Researcher: A cysteine on a beta strand marks this site on our target, the GIY-YIG domain of UvrABC system protein C from Synechococcus sp. The binder is a nanobody, numbered sequentially rather than by an antibody scheme.

Target: AEPGCYLMRDGDDRILYVGKSKTLRSRVRSYFRSRHDLSPRIRLMTRQVCEIEFIVTDSEAEALALESNLIKNHQPHFNV

Starting nanobody: DVQLVESGGGLVQAGGSLRLSCAASGFTDDNSNMYWGRQAPGKGREWVSGISWIIDYTAYASSVKGRFTISRDNAKNTLYLQMNNLKPEDTALYYCARKKSPVSSSRGNRYWGQGTQVTVSS

A model of the two together, with the target as the first chain:
Amino acid sequence: AEPGCYLMRDGDDRILYVGKSKTLRSRVRSYFRSRHDLSPRIRLMTRQVCEIEFIVTDSEAEALALESNLIKNHQPHFNV
Amino acid sequence: DVQLVESGGGLVQAGGSLRLSCAASGFTDDNSNMYWGRQAPGKGREWVSGISWIIDYTAYASSVKGRFTISRDNAKNTLYLQMNNLKPEDTALYYCARKKSPVSSSRGNRYWGQGTQVTVSS
């Protein structure tokens, strides 16, 4: 298991999206498979992704707290 | 200590090809993202192509998509950039870079190579 957060950045190092998962690699790979259930907004985001970073945490609770802080601090364009 | 050494640059006519190499040494971590950037004289740095090694994700700037291919050789600890159909606007100092590590609220320091010059004549 790989609980933690993932950050998607564009070519200018802007953070496009922050998410959390208990299985980081599997979750992030799902954004880039050919899937018809991705929303138009998410498809627009994935076209812009230049870099993907992981921050591994000790628990899902820590991942949730970290995700909240990252969203608050960076206001990523593709997070609600 | 991490060291990044670029090679493979040179003078080439428009339409030609070059393959750049970035030999990396002094590290073995699993969480390394690497990328190629370039800087033309008097201009800012431009991100060109990157690879996120954990999931083998590759990405390209729109100006090079379809012409450049990033790849790696884990056995040689080397990152490559195959550049095809080169254009005069591709003329720049090309460098590779690697992030030291991610941090929760800030960017980590990056390691940089010194670069290799690519000059494309018409």

What holds them together?

Modeller: All structures here are predicted, and each effect reflects a computed assessment of the interface, not a measurement. The nanobody's CDR2 lies against a target helix and strand, while its CDR1 and CDR3 reach acidic side chains. Each mutant is compared with the parent, the best design so far, and substitutions always refer to nanobody positions.

Researcher: What does A to W at position 59 do?

Modeller: It is predicted to impair binding. This CDR2 alanine rests against target C50. The mutant cannot be placed reliably, so crowding by the large ring is only an inference.

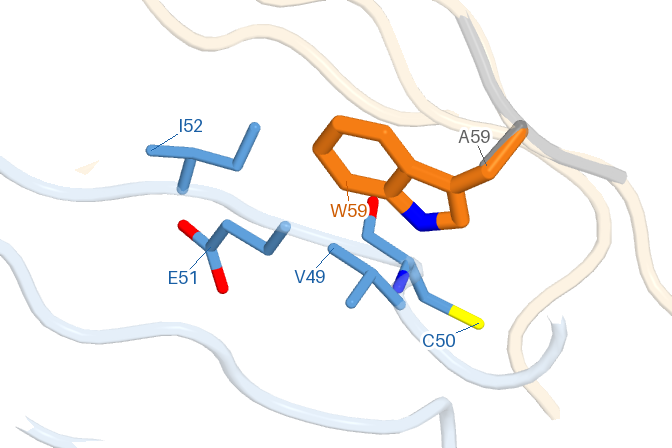
A to W at position 59, overlaid on the parent's pose near target C50 and E51, with the old side chain gray, the new orange and target residues blue. Throughout, dashed lines are the polar contacts of just the one model drawn; the discussion ignores those that don't recur across predictions.

Researcher: And I to W at position 54 with K to Y at position 99?

Modeller: The calculation strongly disfavors the pair and finds no dependable pose. In the parent, I54 in CDR2 touches target R25 and F54, while K99 in CDR3 forms salt bridges with target E51 and E53. Added bulk or lost charge could each be responsible.

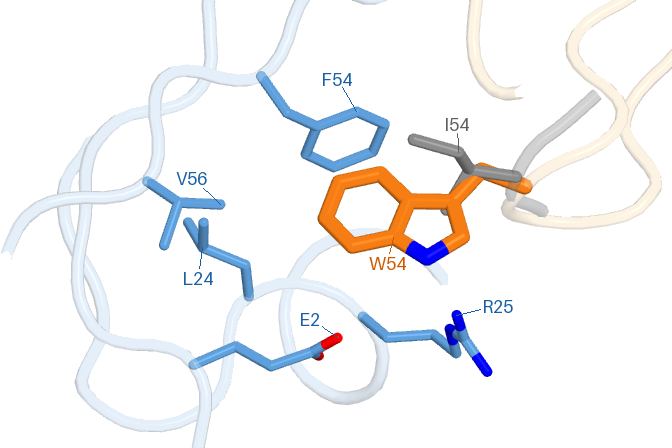
I to W at position 54, near target L24, R25 and F54.

Researcher: What about I to L at position 55?

Modeller: This mutant is predicted to bind much more weakly. The parent's I55, in CDR2, nestles among target R25, V28, R29 and F54. The new pose is uncertain, but leucine has the same size and different branching, which suggests that shape matters here.

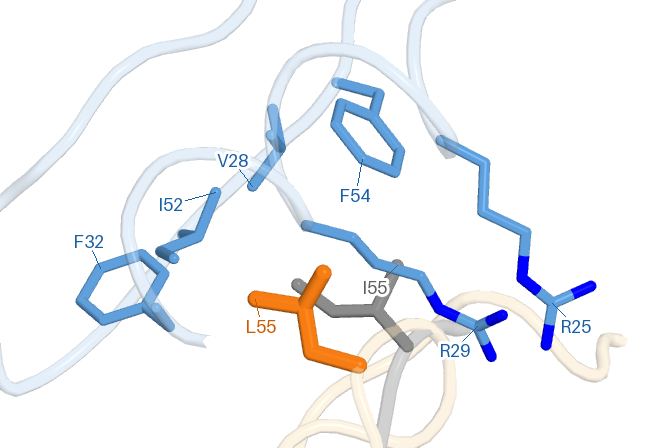
I to L at position 55, among target R25, V28, R29 and F54.

Researcher: How does S to K at position 52 fare?

Modeller: It is predicted to impair binding severely. This CDR2 serine hydrogen-bonds to the backbone of target I52. A long, charged lysine probably cannot fit so near the strand, though there is no trustworthy pose to confirm it.

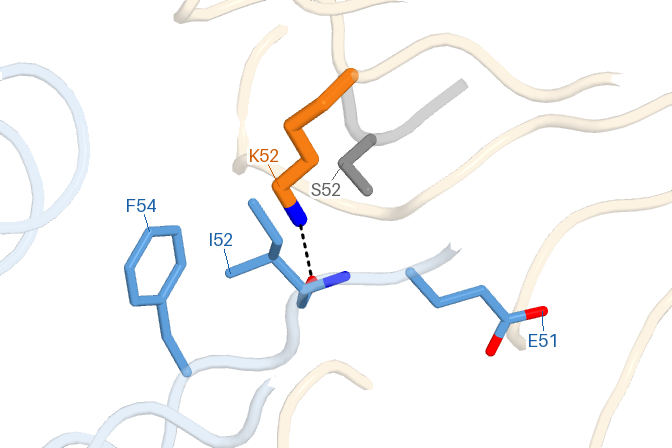
S to K at position 52, beside target E51, I52 and F54.

Researcher: Take A to M at position 59 with R to L at position 107.

Modeller: Weaker binding is predicted, with the placement unresolved. The parent's R107, in CDR3, has no lasting target contact, so I suspect the longer side chain facing target C50, although the substitutions are not separated.

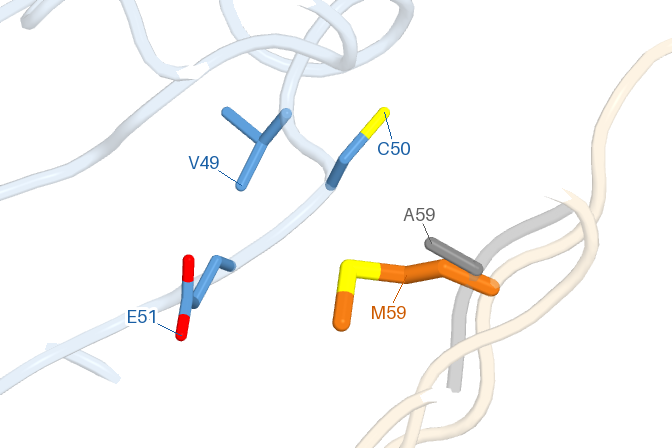
A to M at position 59, near target V49, C50 and E51.

Researcher: And S to D at position 52 with R to N at position 107?

Modeller: They are heavily disfavored by the calculation, which settles on no clear pose. Aspartate cannot donate a hydrogen bond as serine's hydroxyl can, and it would bring negative charge near target E51. That is a plausible cause, though position 107 may contribute.

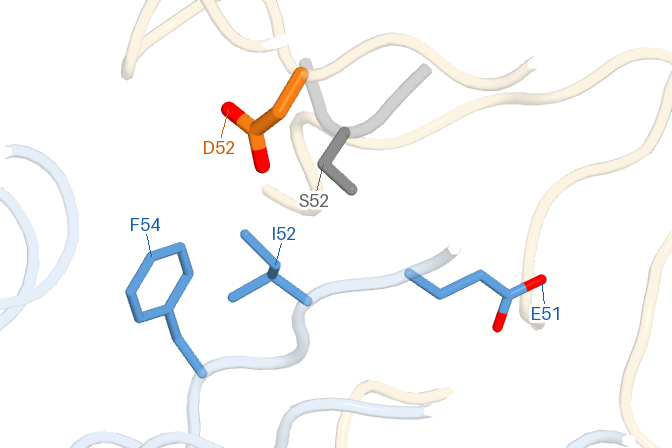
S to D at position 52, beside target E51, I52 and F54.

Researcher: What happens with A to L at position 59?

Modeller: The mutant is predicted to bind more weakly. Its geometry is uncertain, but leucine and tryptophan each fall short on their own, suggesting that the space against target C50 suits a small side chain.

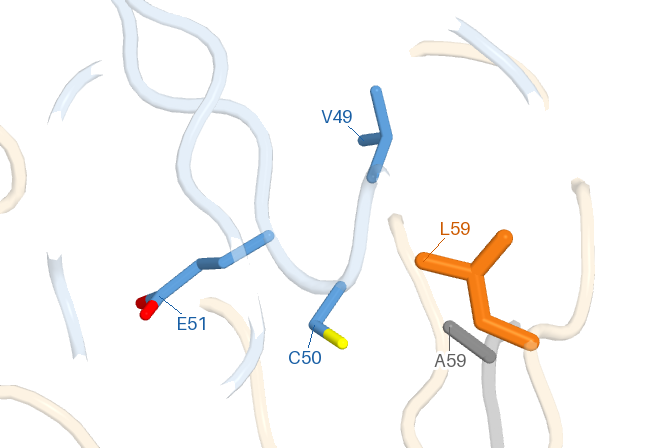
A to L at position 59, near target V49, C50 and E51.

Researcher: Suppose A to M at position 59 comes with R to N at position 107.

Modeller: That is predicted to impair binding. Methionine reaches target V49 as well as C50, asparagine grazes target D13, and nanobody R110 gains a salt bridge to target E51. However, hydrogen bonds vanish from nanobody N33, S52 and I54 to target E51, I52 and R29, respectively. Methionine may be nudging the binder out of register.

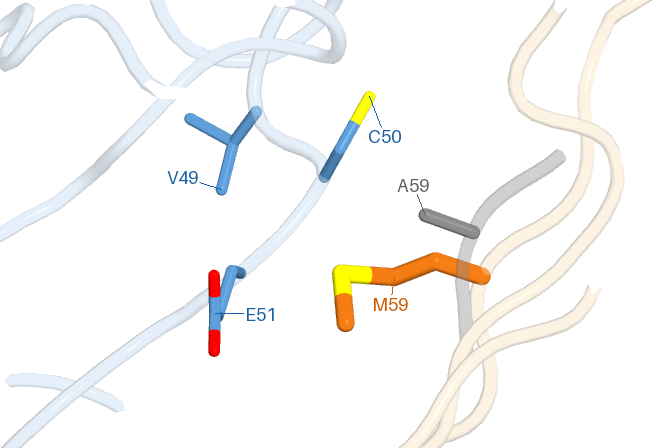
A to M at position 59, with target V49, C50 and E51.

Researcher: What of S to V at position 52 with Y to H at position 57?

Modeller: The calculation disfavors this CDR2 pair. Valine touches target E51 and I52 but loses serine's hydrogen bond. Histidine keeps tyrosine's bond to the target V49 backbone and its contact with F32, but loses the packing against V49 and I52. Either loss could outweigh a new salt bridge from nanobody R110 to target E51.

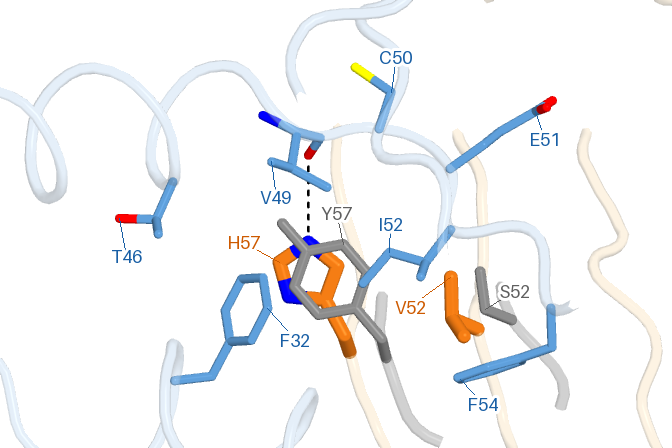
S to V at position 52 and Y to H at position 57, near target F32, V49, E51 and I52.

Researcher: And N to I at position 31 with R to K at position 107?

Modeller: Predicted binding is essentially unchanged, so the parent stays. Its N31, in CDR1, only brushes target F54, and neither new side chain engages the target consistently.

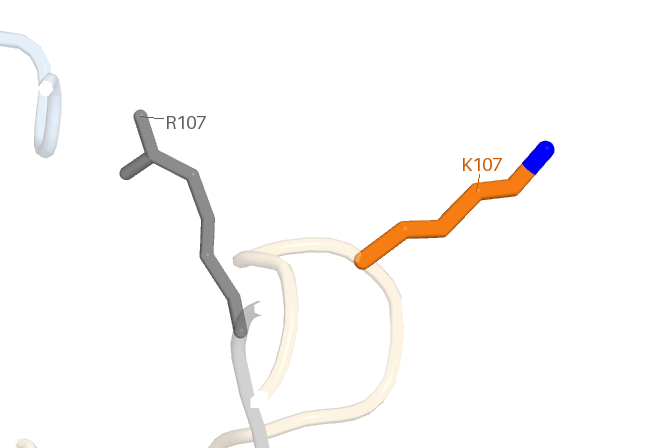
R to K at position 107, with the parent overlaid on the new pose and no target residue close enough to draw.

Researcher: How about I to L at position 54 with R to K at position 110?

Modeller: The calculation rates it about level with the parent, which is retained. Leucine keeps contact with target R25 and F54 and adds L24, though the backbone hydrogen bond to R29 goes. Nanobody W53 also settles against target F54. In CDR3, lysine preserves the salt bridge to target D13, so the chemistry is largely conserved.

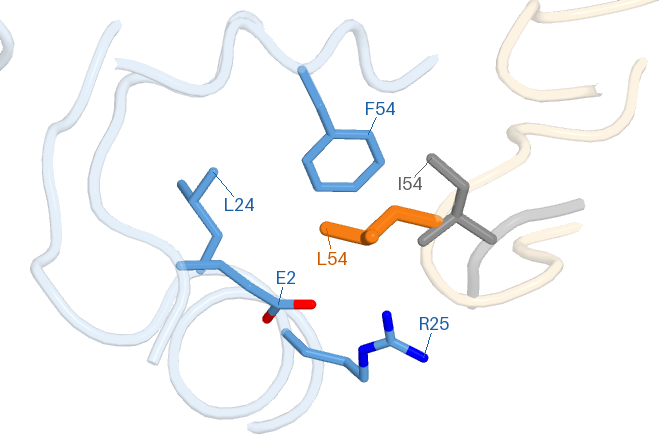
I to L at position 54, near target L24, R25 and F54.

Researcher: What comes of N to L at position 31 with I to W at position 55?

Modeller: Far weaker binding is predicted, and no reliable pose emerges. Position 31 is peripheral, whereas the parent's I55 fits closely between the target helix and target F54. An oversized tryptophan is the likelier cause, though the pair cannot establish that.

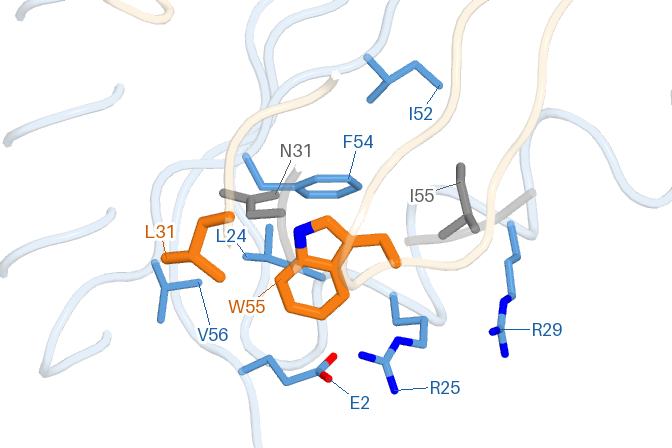
N to L at position 31 and I to W at position 55, near target R25, R29, I52 and F54.

Researcher: What does D to I at position 29 do?

Modeller: It is predicted to improve binding, and this mutant becomes the parent. Neither residue at this CDR1 position holds a target contact, and nanobody I54 loses its backbone hydrogen bond to target R29. The contacts do not explain the gain.

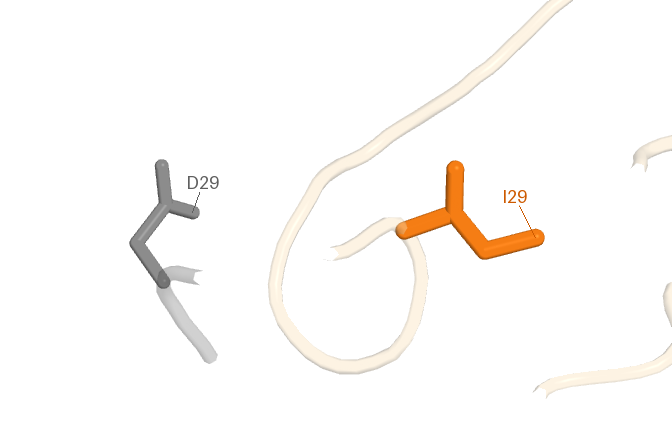
D to I at position 29, with the earlier binder overlaid on the new pose and no target residue close enough to draw.

Researcher: And W to Y at position 53 with T to I at position 58?

Modeller: The calculation favors this CDR2 pair, and both substitutions carry forward. Tryptophan only skims target R25, tyrosine makes no persistent contact, and position 58 makes none before or after. An effect on loop shape is conceivable, but the contacts offer no explanation, and neither substitution can be credited alone.

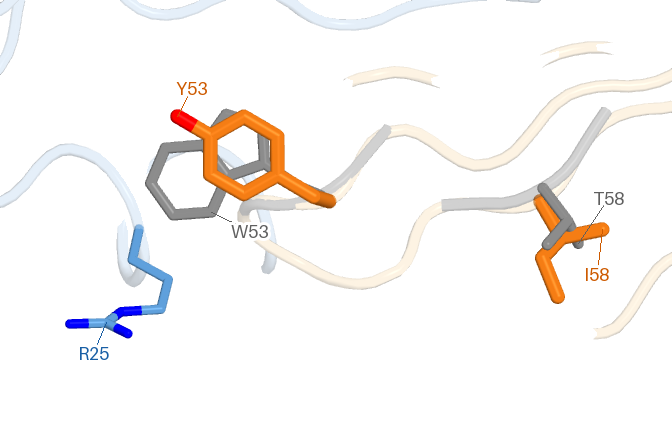
W to Y at position 53 and T to I at position 58, with target R25.

Researcher: How about N to P at position 33 with R to K at position 110?

Modeller: This mutant is predicted to bind much more weakly, with its placement in doubt. The parent's N33, in CDR1, hydrogen-bonds to target E51 and the backbone of target I52, while its R110 now only grazes target D13. Proline lacks asparagine's amide and constrains the backbone, making it the stronger suspect.

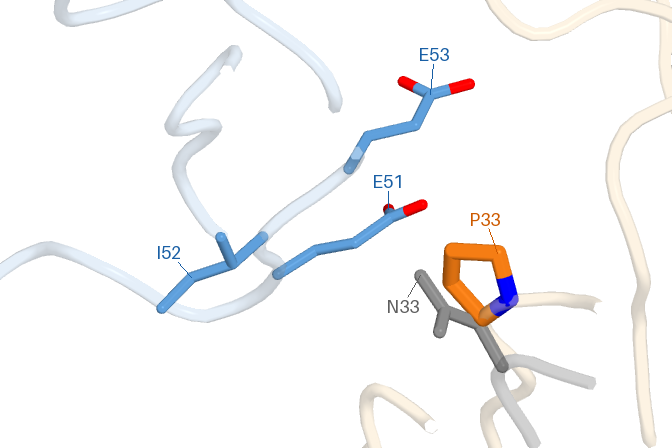
N to P at position 33, beside target E51, I52 and E53.

Researcher: Take I to Q at position 54 with S to E at position 101.

Modeller: The mutant is predicted to bind more tightly and becomes the parent. Isoleucine by now touches only target F54. Glutamine keeps that contact and hydrogen-bonds to target R25 through both its side chain and its backbone. Position 101, in CDR3, just brushes target E53 either way. The new bonds plausibly explain the gain, although glutamate may contribute.

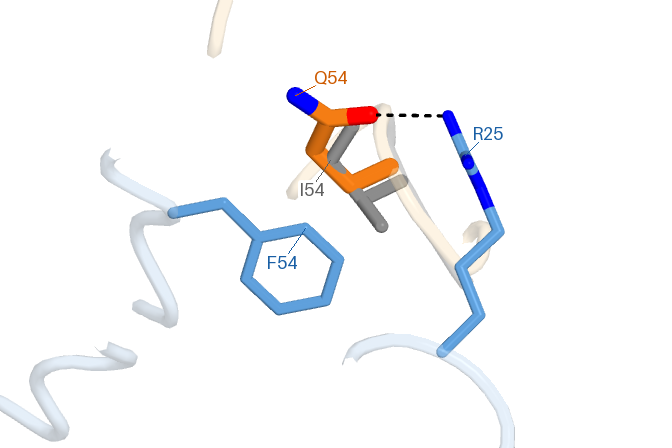
I to Q at position 54, with target R25 and F54.

Researcher: What about I to L at position 55 with Y to F at position 57?

Modeller: Together they are predicted to impair binding. Leucine keeps target V28 and gains F54 but leaves R25 and R29. Phenylalanine preserves tyrosine's packing, yet has no hydroxyl to bond with the target V49 backbone. Nanobody Q54 trades a hydrogen bond to target R25 for one to the target F54 backbone, and nanobody P102 loses contact with target E53. Both substitutions may carry a cost.

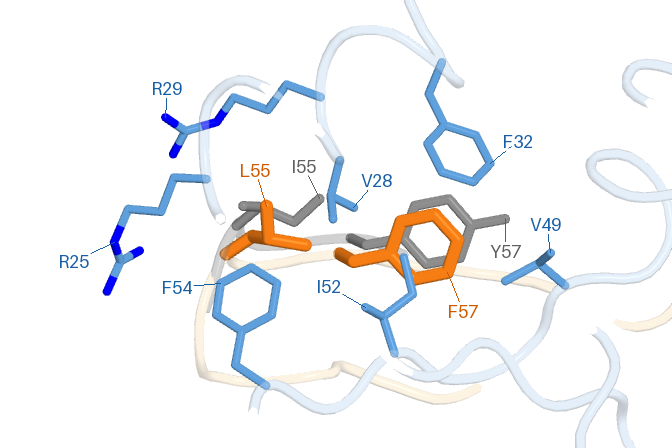
I to L at position 55 and Y to F at position 57, among target R25, V28, R29, F32, V49, I52 and F54.

Researcher: Which design comes out best overall?

Modeller: It combines D to I at position 29, W to Y at position 53, I to Q at position 54, T to I at position 58 and S to E at position 101. It is predicted to bind far more tightly than the start, with a confidently modelled interface.

Final nanobody: DVQLVESGGGLVQAGGSLRLSCAASGFTIDNSNMYWGRQAPGKGREWVSGISYQIDYIAYASSVKGRFTISRDNAKNTLYLQMNNLKPEDTALYYCARKKEPVSSSRGNRYWGQGTQVTVSS

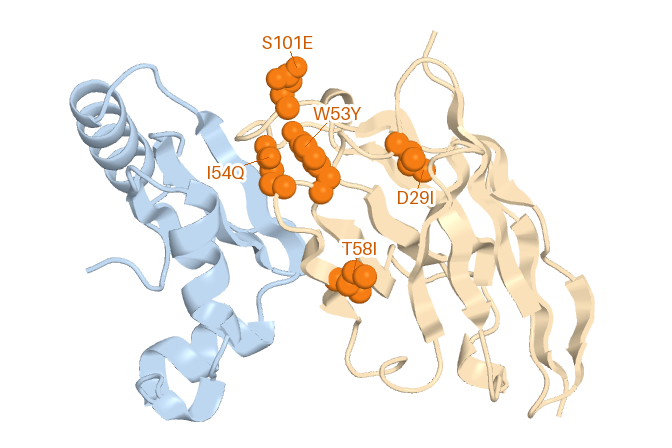
The whole final complex, with the target pale blue, the nanobody pale orange and side chains that differ from the start as orange spheres.

Researcher: So what does this target want from a binder?

Modeller: The predictions favor a closely fitted CDR2: isoleucine at 55 against the target helix, tyrosine at 57 against target F32, V49 and I52, and small alanine at 59, which shares target C50 with framework W47. Nanobody N33 and S52 supply short polar side chains that bond to the target strand, and glutamine at 54 combines packing on target F54 with bonds to R25. In CDR3, positive K99 faces target D13, E51 and E53, with nanobody R110 also pairing with D13, while nanobody P102 and V103 rest against target I55 and L70, respectively. The favored substitutions at 29, 53 and 58 suggest that positions without direct contacts matter too.

The calculation disfavors larger side chains at 52 and 59 and even a change of branching at 55. Paired substitutions also argue, less directly, against proline at 33, tryptophan at 54, replacing tyrosine at 57 and removing the charge at 99.